Researcher: What surface does the binder cover on our target, a plasmid stabilization protein from Planctomycetia?

The target sequence is: MHPEAEAEYEQALGWYLDRSQQAAARFEAAFDEAVEAIRSHPAMFPRCDEAHRYVSLRRFPYSLIYRVEGDAATILAVAHSRRRPGYWSGRV

The starting design, an 85-residue minibinder, is: QSYTARMLDRFIDLLSKDDSAASKKAYEDAKEVEKVEKDKEKEKAMVAVIAAYDAESEKSGSMTEEIFDLIIEFLSEVPWREQYQ

The two are predicted to dock like this:
């Protein structure tokens, strides 16, 4: 997981933890489910550009932006739906 | 009517339909938040009511899916709202 994506995840989780522990638990579960979906089926989800694919979290307005390299998938962003599309494009 | 005021009205409505002790207390707290005039202070107060409700409903396992959906919707938008929305 890219360090900036990890920071975005931790920021989002912390936001919910401070305000509703039950929403935070669901966010963590939705995130873990999306990570497992990427791991199991890295090419199943749509592209958002030539280099990146995305999967949306259930019930939350966040998506995991990821890239596939061989057998590995790297999560580059945990992107809130209000963020500008492609803001992750400089992440390697 | 502001986004926060609309969300508060929906929250009050959902709480009024639930008989749990957590819902009844949160309803009373939310009615007090309705009286707050400054939108940013109302938003902060609503966040505090949600936190207290969340803690209390967790003990009893009483939060409904409709209330969960509202809480997720409201909290998810707070960091991205412009000054007046």
């Amino acid at each position: 997981m890219h360090p900036e994506a990890e920071a975005e995840y931790e920021q989002a989780l912390g936001w919910y933890l401070d305000r509703s522990q039950q929403a935070a638990a669901r966010f963590e579960a939705a995130f873990d489910e999306a990570v497992e979906a990427i791991r199991s089926h890295p090419a199943m989800f749509p592209r958002c550009d030539e280099a990146h694919r995305y999967v949306s979290l259930r019930r939350f307005p966040y998506s995991l932006i990821y890239r596939v390299e061989g057998d590995a998938a790297t999560i580059l962003a945990v992107a809130h739906s209000r963020r500008r599309p492609g803001y992750w494009s400089g992440r390697v | 009517q502001s986004y926060t005021a609309r969300m508060l009205d929906r929250f009050i409505d959902l709480l009024s339909k639930d008989d749990s002790a957590a819902s009844k207390k949160a309803y009373e707290d939310a009615k007090e938040v309705e009286k707050v005039e400054k939108d940013k202070e109302k938003e902060k107060a609503m966040v505090a009511v949600i936190a207290a409700y969340d803690a209390e409903s967790e003990k009893s396992g009483s939060m409904t899916e409709e209330i969960f959906d509202l809480i997720i919707e409201f909290l998810s938008e707070v960091p991205w709202r412009e000054q007046y929305q």

Modeller: It covers a helical stretch of the target from W15 to R26, plus the loops around F60 and H80, a surface rich in aromatic rings and arginines. The binder's fourth helix makes most of the contacts, while its third meets the target's turn around S20. All structures and binding effects here are computed, and none is measured.

Researcher: Call the best design so far the template, and build each mutant on it. Is V47I with I72L harmful or helpful?

Modeller: Harmful, the predictions say. In the third helix, binder I47 rests against target R19 as valine does. In the fourth, L72 keeps target F60 and adds A23, but binder W80 loses its hydrogen bond to target H80. The new shapes may fit less well, though neither substitution can be blamed alone.

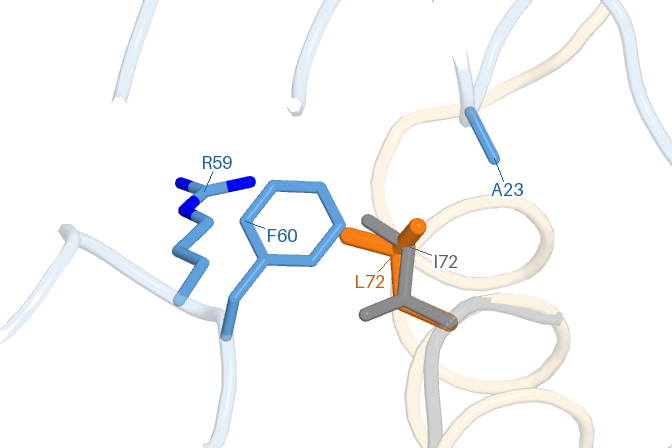
I72L beside target A23, R59 and F60, with the old side chain gray, the new one orange and target residues blue. These views use one predicted model apiece and draw its polar contacts as dashes; the text follows the consensus of the predictions, so the two can differ.

Researcher: Is D54E deleterious to binding?

Modeller: Yes, it is predicted to be. Binder D54, in the third helix, hydrogen bonds to target S20 and Q22 and to the backbone of Q21 and Q22. Glutamate keeps only S20, and binder S57 and E58 also let go of target Q22. The extra methylene probably carries the carboxylate beyond the spot where those bonds can form together.

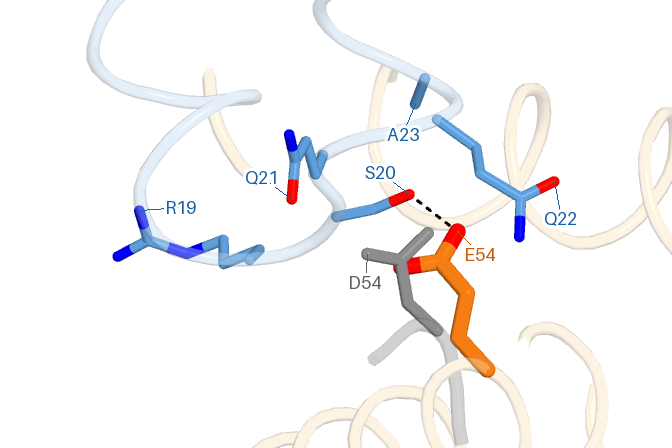
D54E beside target R19 through A23.

Researcher: With D54H instead, would the binder hold on more firmly?

Modeller: No, far less firmly, by prediction. This mutant cannot be placed reliably on the target, so there are no new contacts to read. Histidine is bulkier and lacks the negative charge, which presumably suits the target's backbone amides poorly. D54 stays.

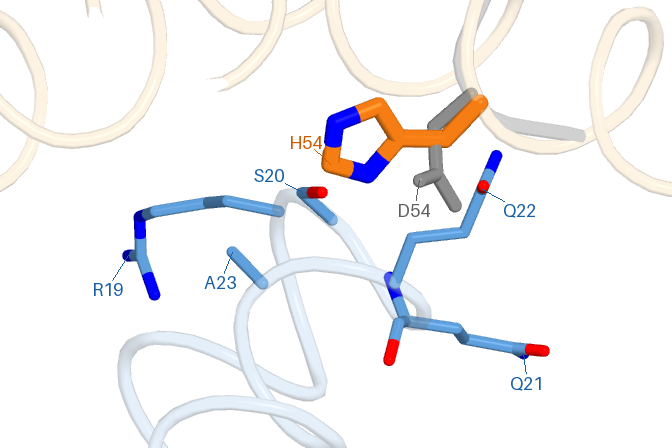
D54H laid onto the template's pose, beside target R19 through A23.

Researcher: True or false: with I50Q and A51Y, the binder no longer binds as well as the template.

Modeller: True, it is expected to bind less well. Both original residues, in the third helix, only graze target R19. Binder Q50 finds no lasting partner, while Y51 lies against target D18 and R19. Meanwhile binder D54 loses its bond to the backbone of target Q22, which may cost more than the added ring provides.

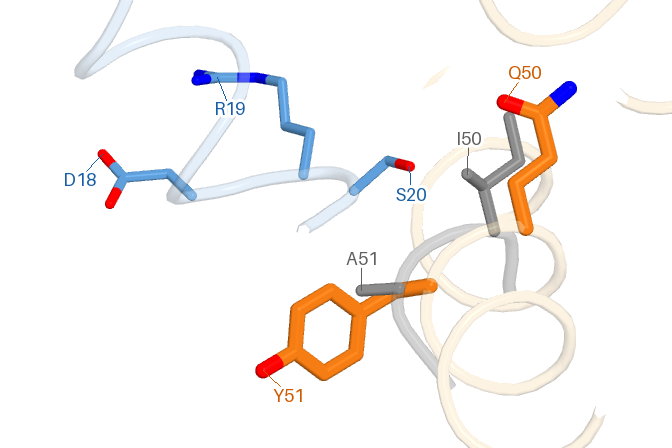
A51Y and I50Q near target D18, R19 and S20.

Researcher: Would L75F hurt how the binder sticks?

Modeller: Yes, it's predicted to hurt. Either residue at this fourth-helix position touches target R19 and makes a backbone hydrogen bond to target W15. Binder E82 and Y84 gain contacts, but V47 leaves target R19 and W80 loses its bond to target H80. The larger ring may shift its neighbours.

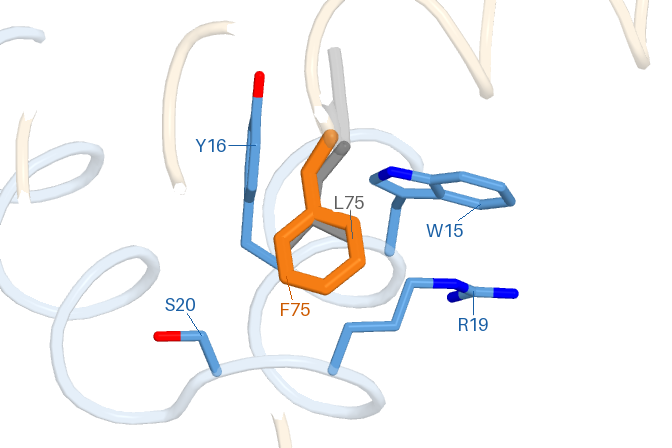
L75F among target W15, Y16, R19 and S20.

Researcher: Is P79M harmful or helpful?

Modeller: Helpful, according to the predictions, and it enters the template. In the fourth helix, proline touches only target W15, whereas methionine also reaches Y16 and Y62. A flexible, nonpolar chain plausibly fills the space among those rings. Binder Q83 also gains a hydrogen bond to target Q11, and binder E82 and Y84 meet target W15 and R83, respectively. Binder W80 again loses its hydrogen bond, so that loss alone is unlikely to explain the earlier setbacks.

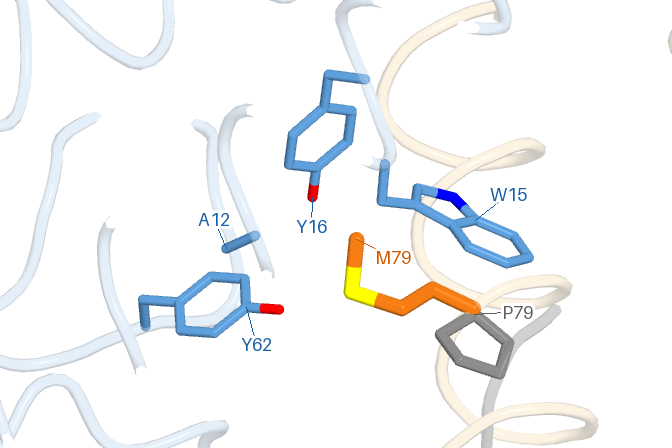
P79M among target A12, W15, Y16 and Y62.

Researcher: Is I50K with E77D deleterious?

Modeller: Yes, severely so in the predictions, which yield no dependable bound arrangement. In the template, E77 on the fourth helix forms a salt bridge with target R82, and binder I50 lies near target R19. Aspartate might fall short of the first arginine, and lysine might repel the second, but the effects cannot be separated.

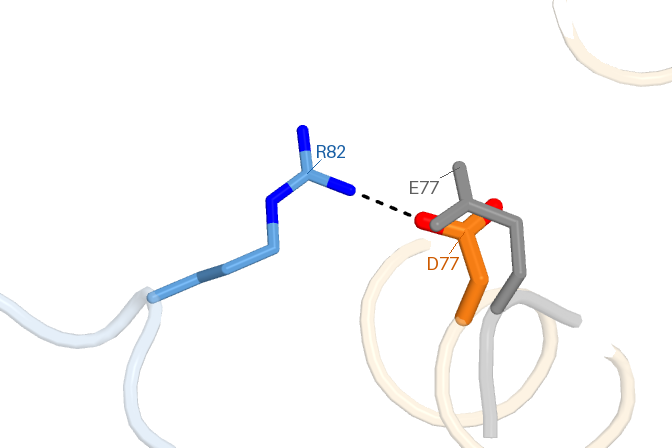
E77D beside target R82.

Researcher: If the binder carried V78N, would it grip more firmly?

Modeller: No, its predicted grip is about the same, and the template keeps valine. Both side chains lean on target W15 from the fourth helix, suggesting that this contact tolerates a small polar residue.

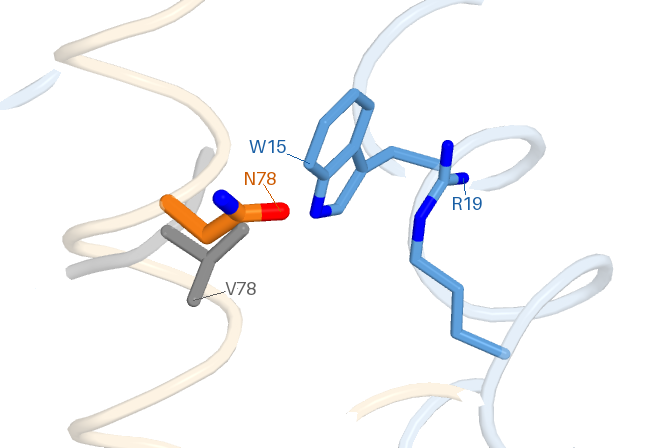
V78N beside target W15 and R19.

Researcher: True or false: W80Y leaves the binder less able to bind.

Modeller: False; it is predicted to bind better, and Y80 joins the template. Both rings, late in the fourth helix, sit against target H80, R82 and R83. Tyrosine may fit that loop more comfortably, but the unchanged contacts don't explain the gain.

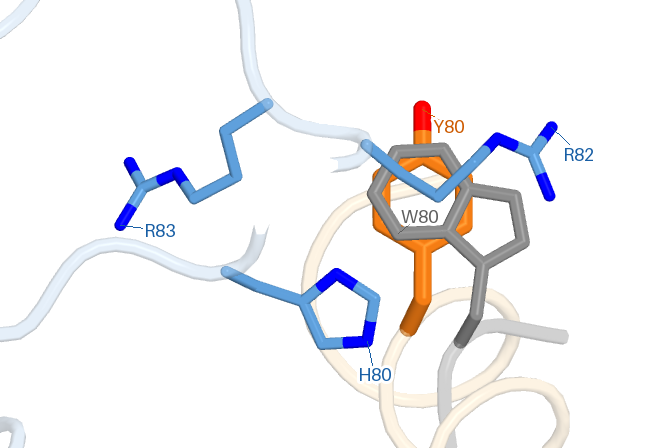
W80Y against target H80, R82 and R83.

Researcher: Would F68Y together with M79V hurt?

Modeller: Yes, it's predicted to hurt badly. In the fourth helix, binder Y68 gains a hydrogen bond to target Q22 but gives up A23. Binder M79, which in this template touches target Q11, A12 and W15, becomes a valine reaching only W15. Lost nonpolar packing may be responsible, and new bonds from binder E82 to target W15 and R19 don't compensate.

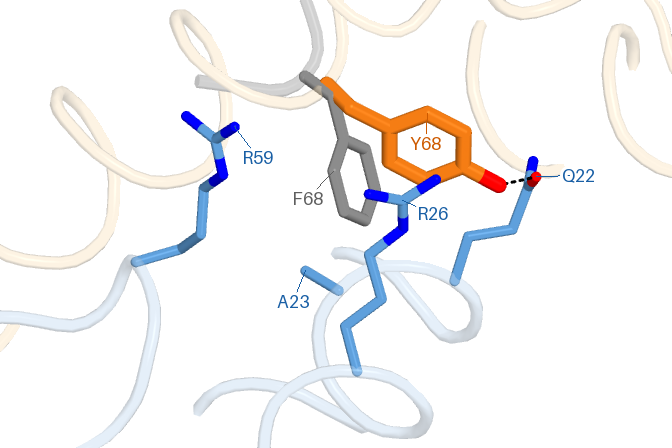
F68Y beside target Q22, A23, R26 and R59.

Researcher: Does M63F harm or help?

Modeller: It harms predicted binding greatly. This residue sits in the loop before the binder's fourth helix and only brushes target Q22 in either form, so the contacts offer no explanation.

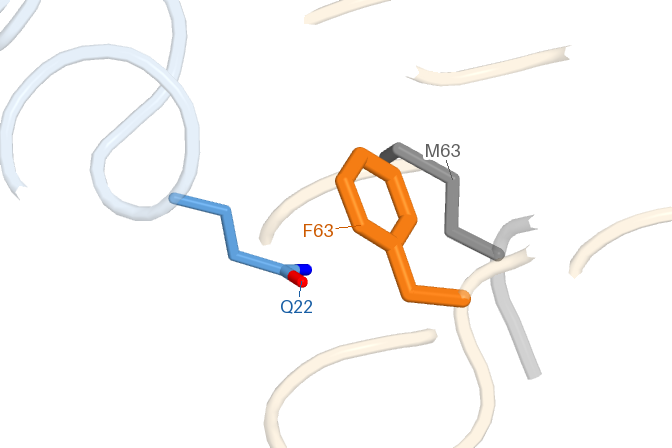
M63F near target Q22.

Researcher: Are S76N and Y84Q, taken together, deleterious?

Modeller: Yes, strongly, as modelled. Binder S76, in the fourth helix, hydrogen bonds to target Y16, nestles against P61 and bonds through its backbone to H80. Asparagine keeps target Y16 but trades the others for the backbone of R59. At the helix's end, binder Q84 loses tyrosine's contact with target R83. Either substitution could account for the drop.

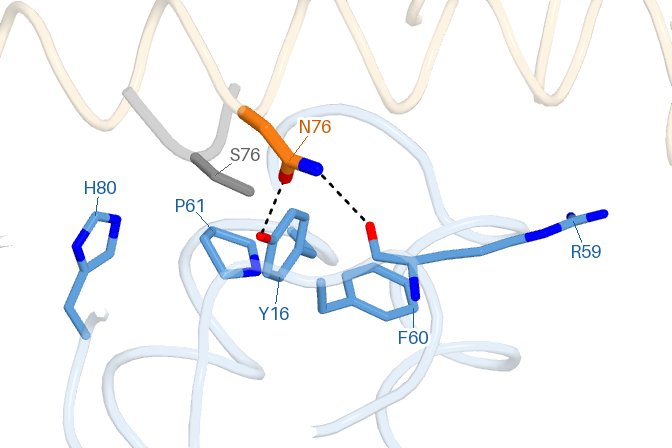
S76N among target Y16, R59, F60, P61 and H80.

Researcher: Would S76V alone give a firmer hold?

Modeller: No, a much weaker one is predicted. Valine touches target Y16 and P61, but the hydrogen bonds to Y16 and H80 disappear. It has no hydroxyl, and its branched shape may crowd a site that seems suited to something small and polar.

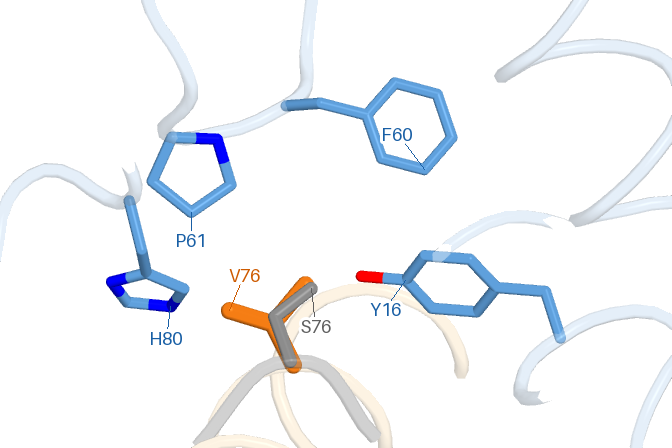
S76V among target Y16, F60, P61 and H80.

Researcher: True or false: with Y84R, binding falls below the template's.

Modeller: True, and far below in the predictions. Tyrosine lies against target R83, while arginine settles on nothing. Binder Y80 also loses target R83, and binder Q83 its bond to target Q11. An aromatic face can stack on arginine, whereas another positive charge may be pushed away.

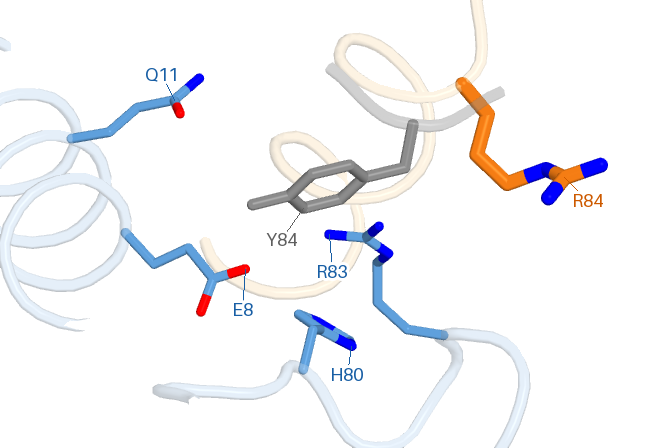
Y84R near target E8, Q11, H80 and R83.

Researcher: Would F68L with Q83L hurt how it sticks?

Modeller: No, it's expected to help, and both substitutions enter the template. Binder L68 keeps phenylalanine's contacts with target Q22, A23 and R26. Near the end of the same helix, L83 gives up a hydrogen bond to target Q11 but rests on both Q11 and W15. Binder Y84 now bonds to target Q11 and touches H80, although binder D54 loses a bond to target Q22. Better covering of the target's tryptophan is a plausible reason, but neither substitution is tested alone.

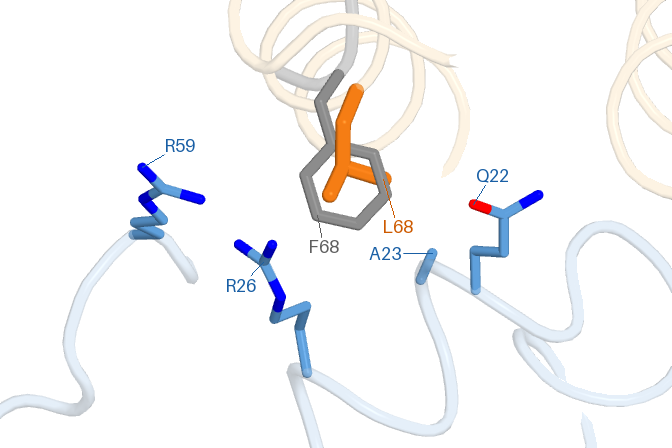
F68L beside target Q22, A23, R26 and R59.

Researcher: Is L75K harmful or helpful?

Modeller: Very harmful, the predictions suggest, and they leave the binder's placement uncertain. Binder L75 lies against target Y16 and R19, with its backbone bonded to W15. Lysine would probably put a partly buried positive charge beside that arginine.

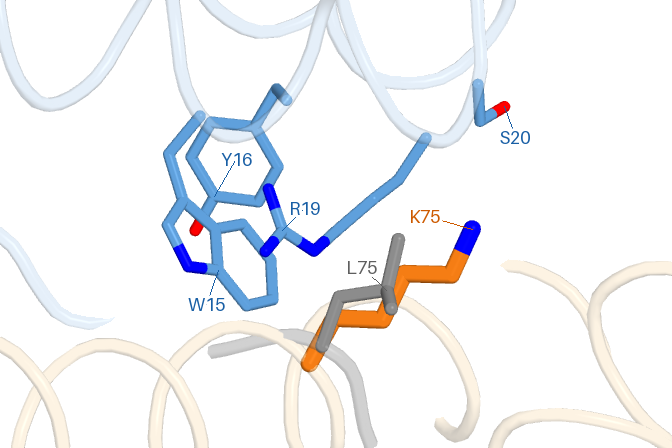
L75K among target W15, Y16, R19 and S20.

Researcher: Is I71V with E77G deleterious to binding?

Modeller: Yes, computed binding weakens. Binder position 71, in the fourth helix, scarcely reaches target S20 either way. Glycine removes the salt bridge to target R82 and may loosen the helix. The hydrogen bonds from binder S76 to target H80 and from binder Y84 to target Q11 go too. E77G looks the likelier cause, though the pair doesn't isolate it.

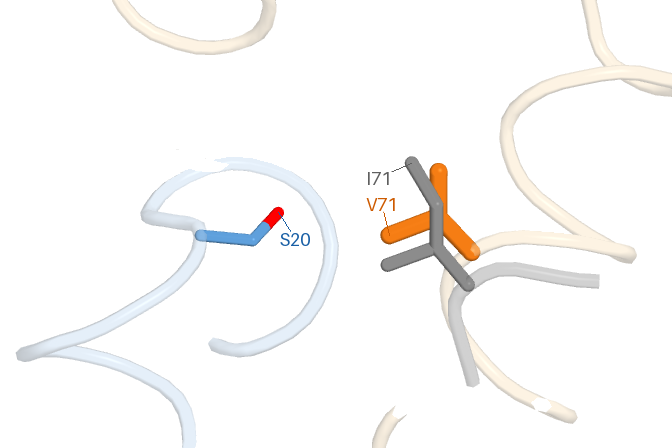
I71V near target S20.

Researcher: Given E58L, would the binder hold the target more firmly?

Modeller: No, about as firmly as before, by prediction, so E58 stays. From the third helix, leucine makes fuller contact with target Q21 and Q22 than glutamate does. Covering those polar side chains with a nonpolar one probably earns little.

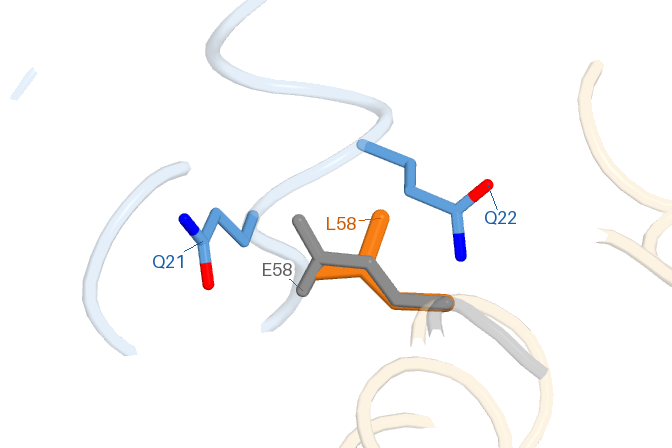
E58L beside target Q21 and Q22.

Researcher: True or false: the Y84A mutant binds less well than the template.

Modeller: True, its modelled binding is much poorer. Alanine cannot replace tyrosine's hydrogen bond to target Q11 or its packing against H80 and R83, and binder L83 slips off target Q11 as well. Together with Y84R, this suggests that the tyrosine anchors the end of the helix.

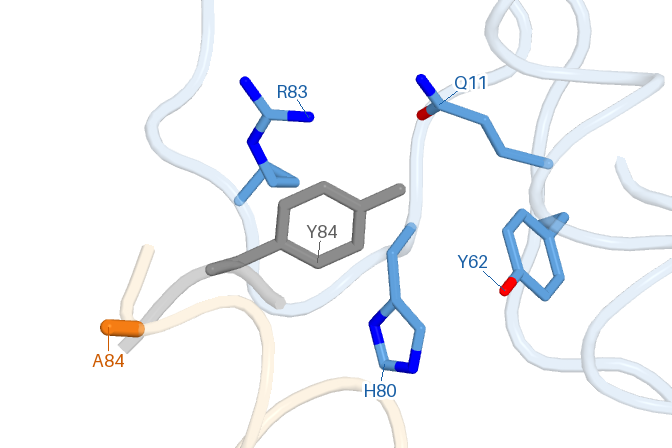
Y84A near target Q11, Y62, H80 and R83.

Researcher: Which design comes out best overall?

Modeller: The one carrying F68L, P79M, W80Y and Q83L. It is predicted to bind far better than the start, with a confidently modelled interface.

Its sequence is: QSYTARMLDRFIDLLSKDDSAASKKAYEDAKEVEKVEKDKEKEKAMVAVIAAYDAESEKSGSMTEEILDLIIEFLSEVMYRELYQ

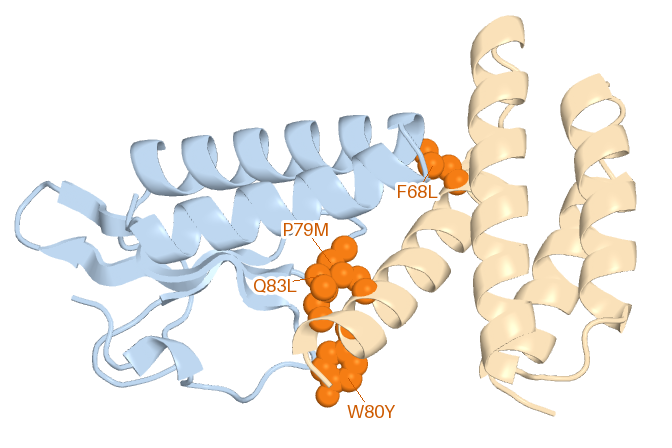
The final complex, with the target pale blue, the binder pale orange and the side chains that differ from the start as orange spheres.

Researcher: So what does this target want from a binder?

Modeller: The predictions favor a helix that lays aliphatic side chains around target W15 and Y16: leucine at binder position 75, methionine at 79, and leucine at 83, supported only together with leucine at 68. They favor tyrosines at binder positions 80 and 84, against the target's H80 to R83 loop. Short polar residues supply the hydrogen bonds, with binder D54 at the target's S20 turn and binder S76 at target Y16. Binder E65, D69 and E77 pair with target arginines, though none is tested alone.

The predictions argue against enlarging binder D54 or S76, placing phenylalanine at 63 or 75, removing the ring at 84, or putting positive charges near the target's arginines. Binder positions 58 and 78 tolerate the substitutions tried, without a predicted gain.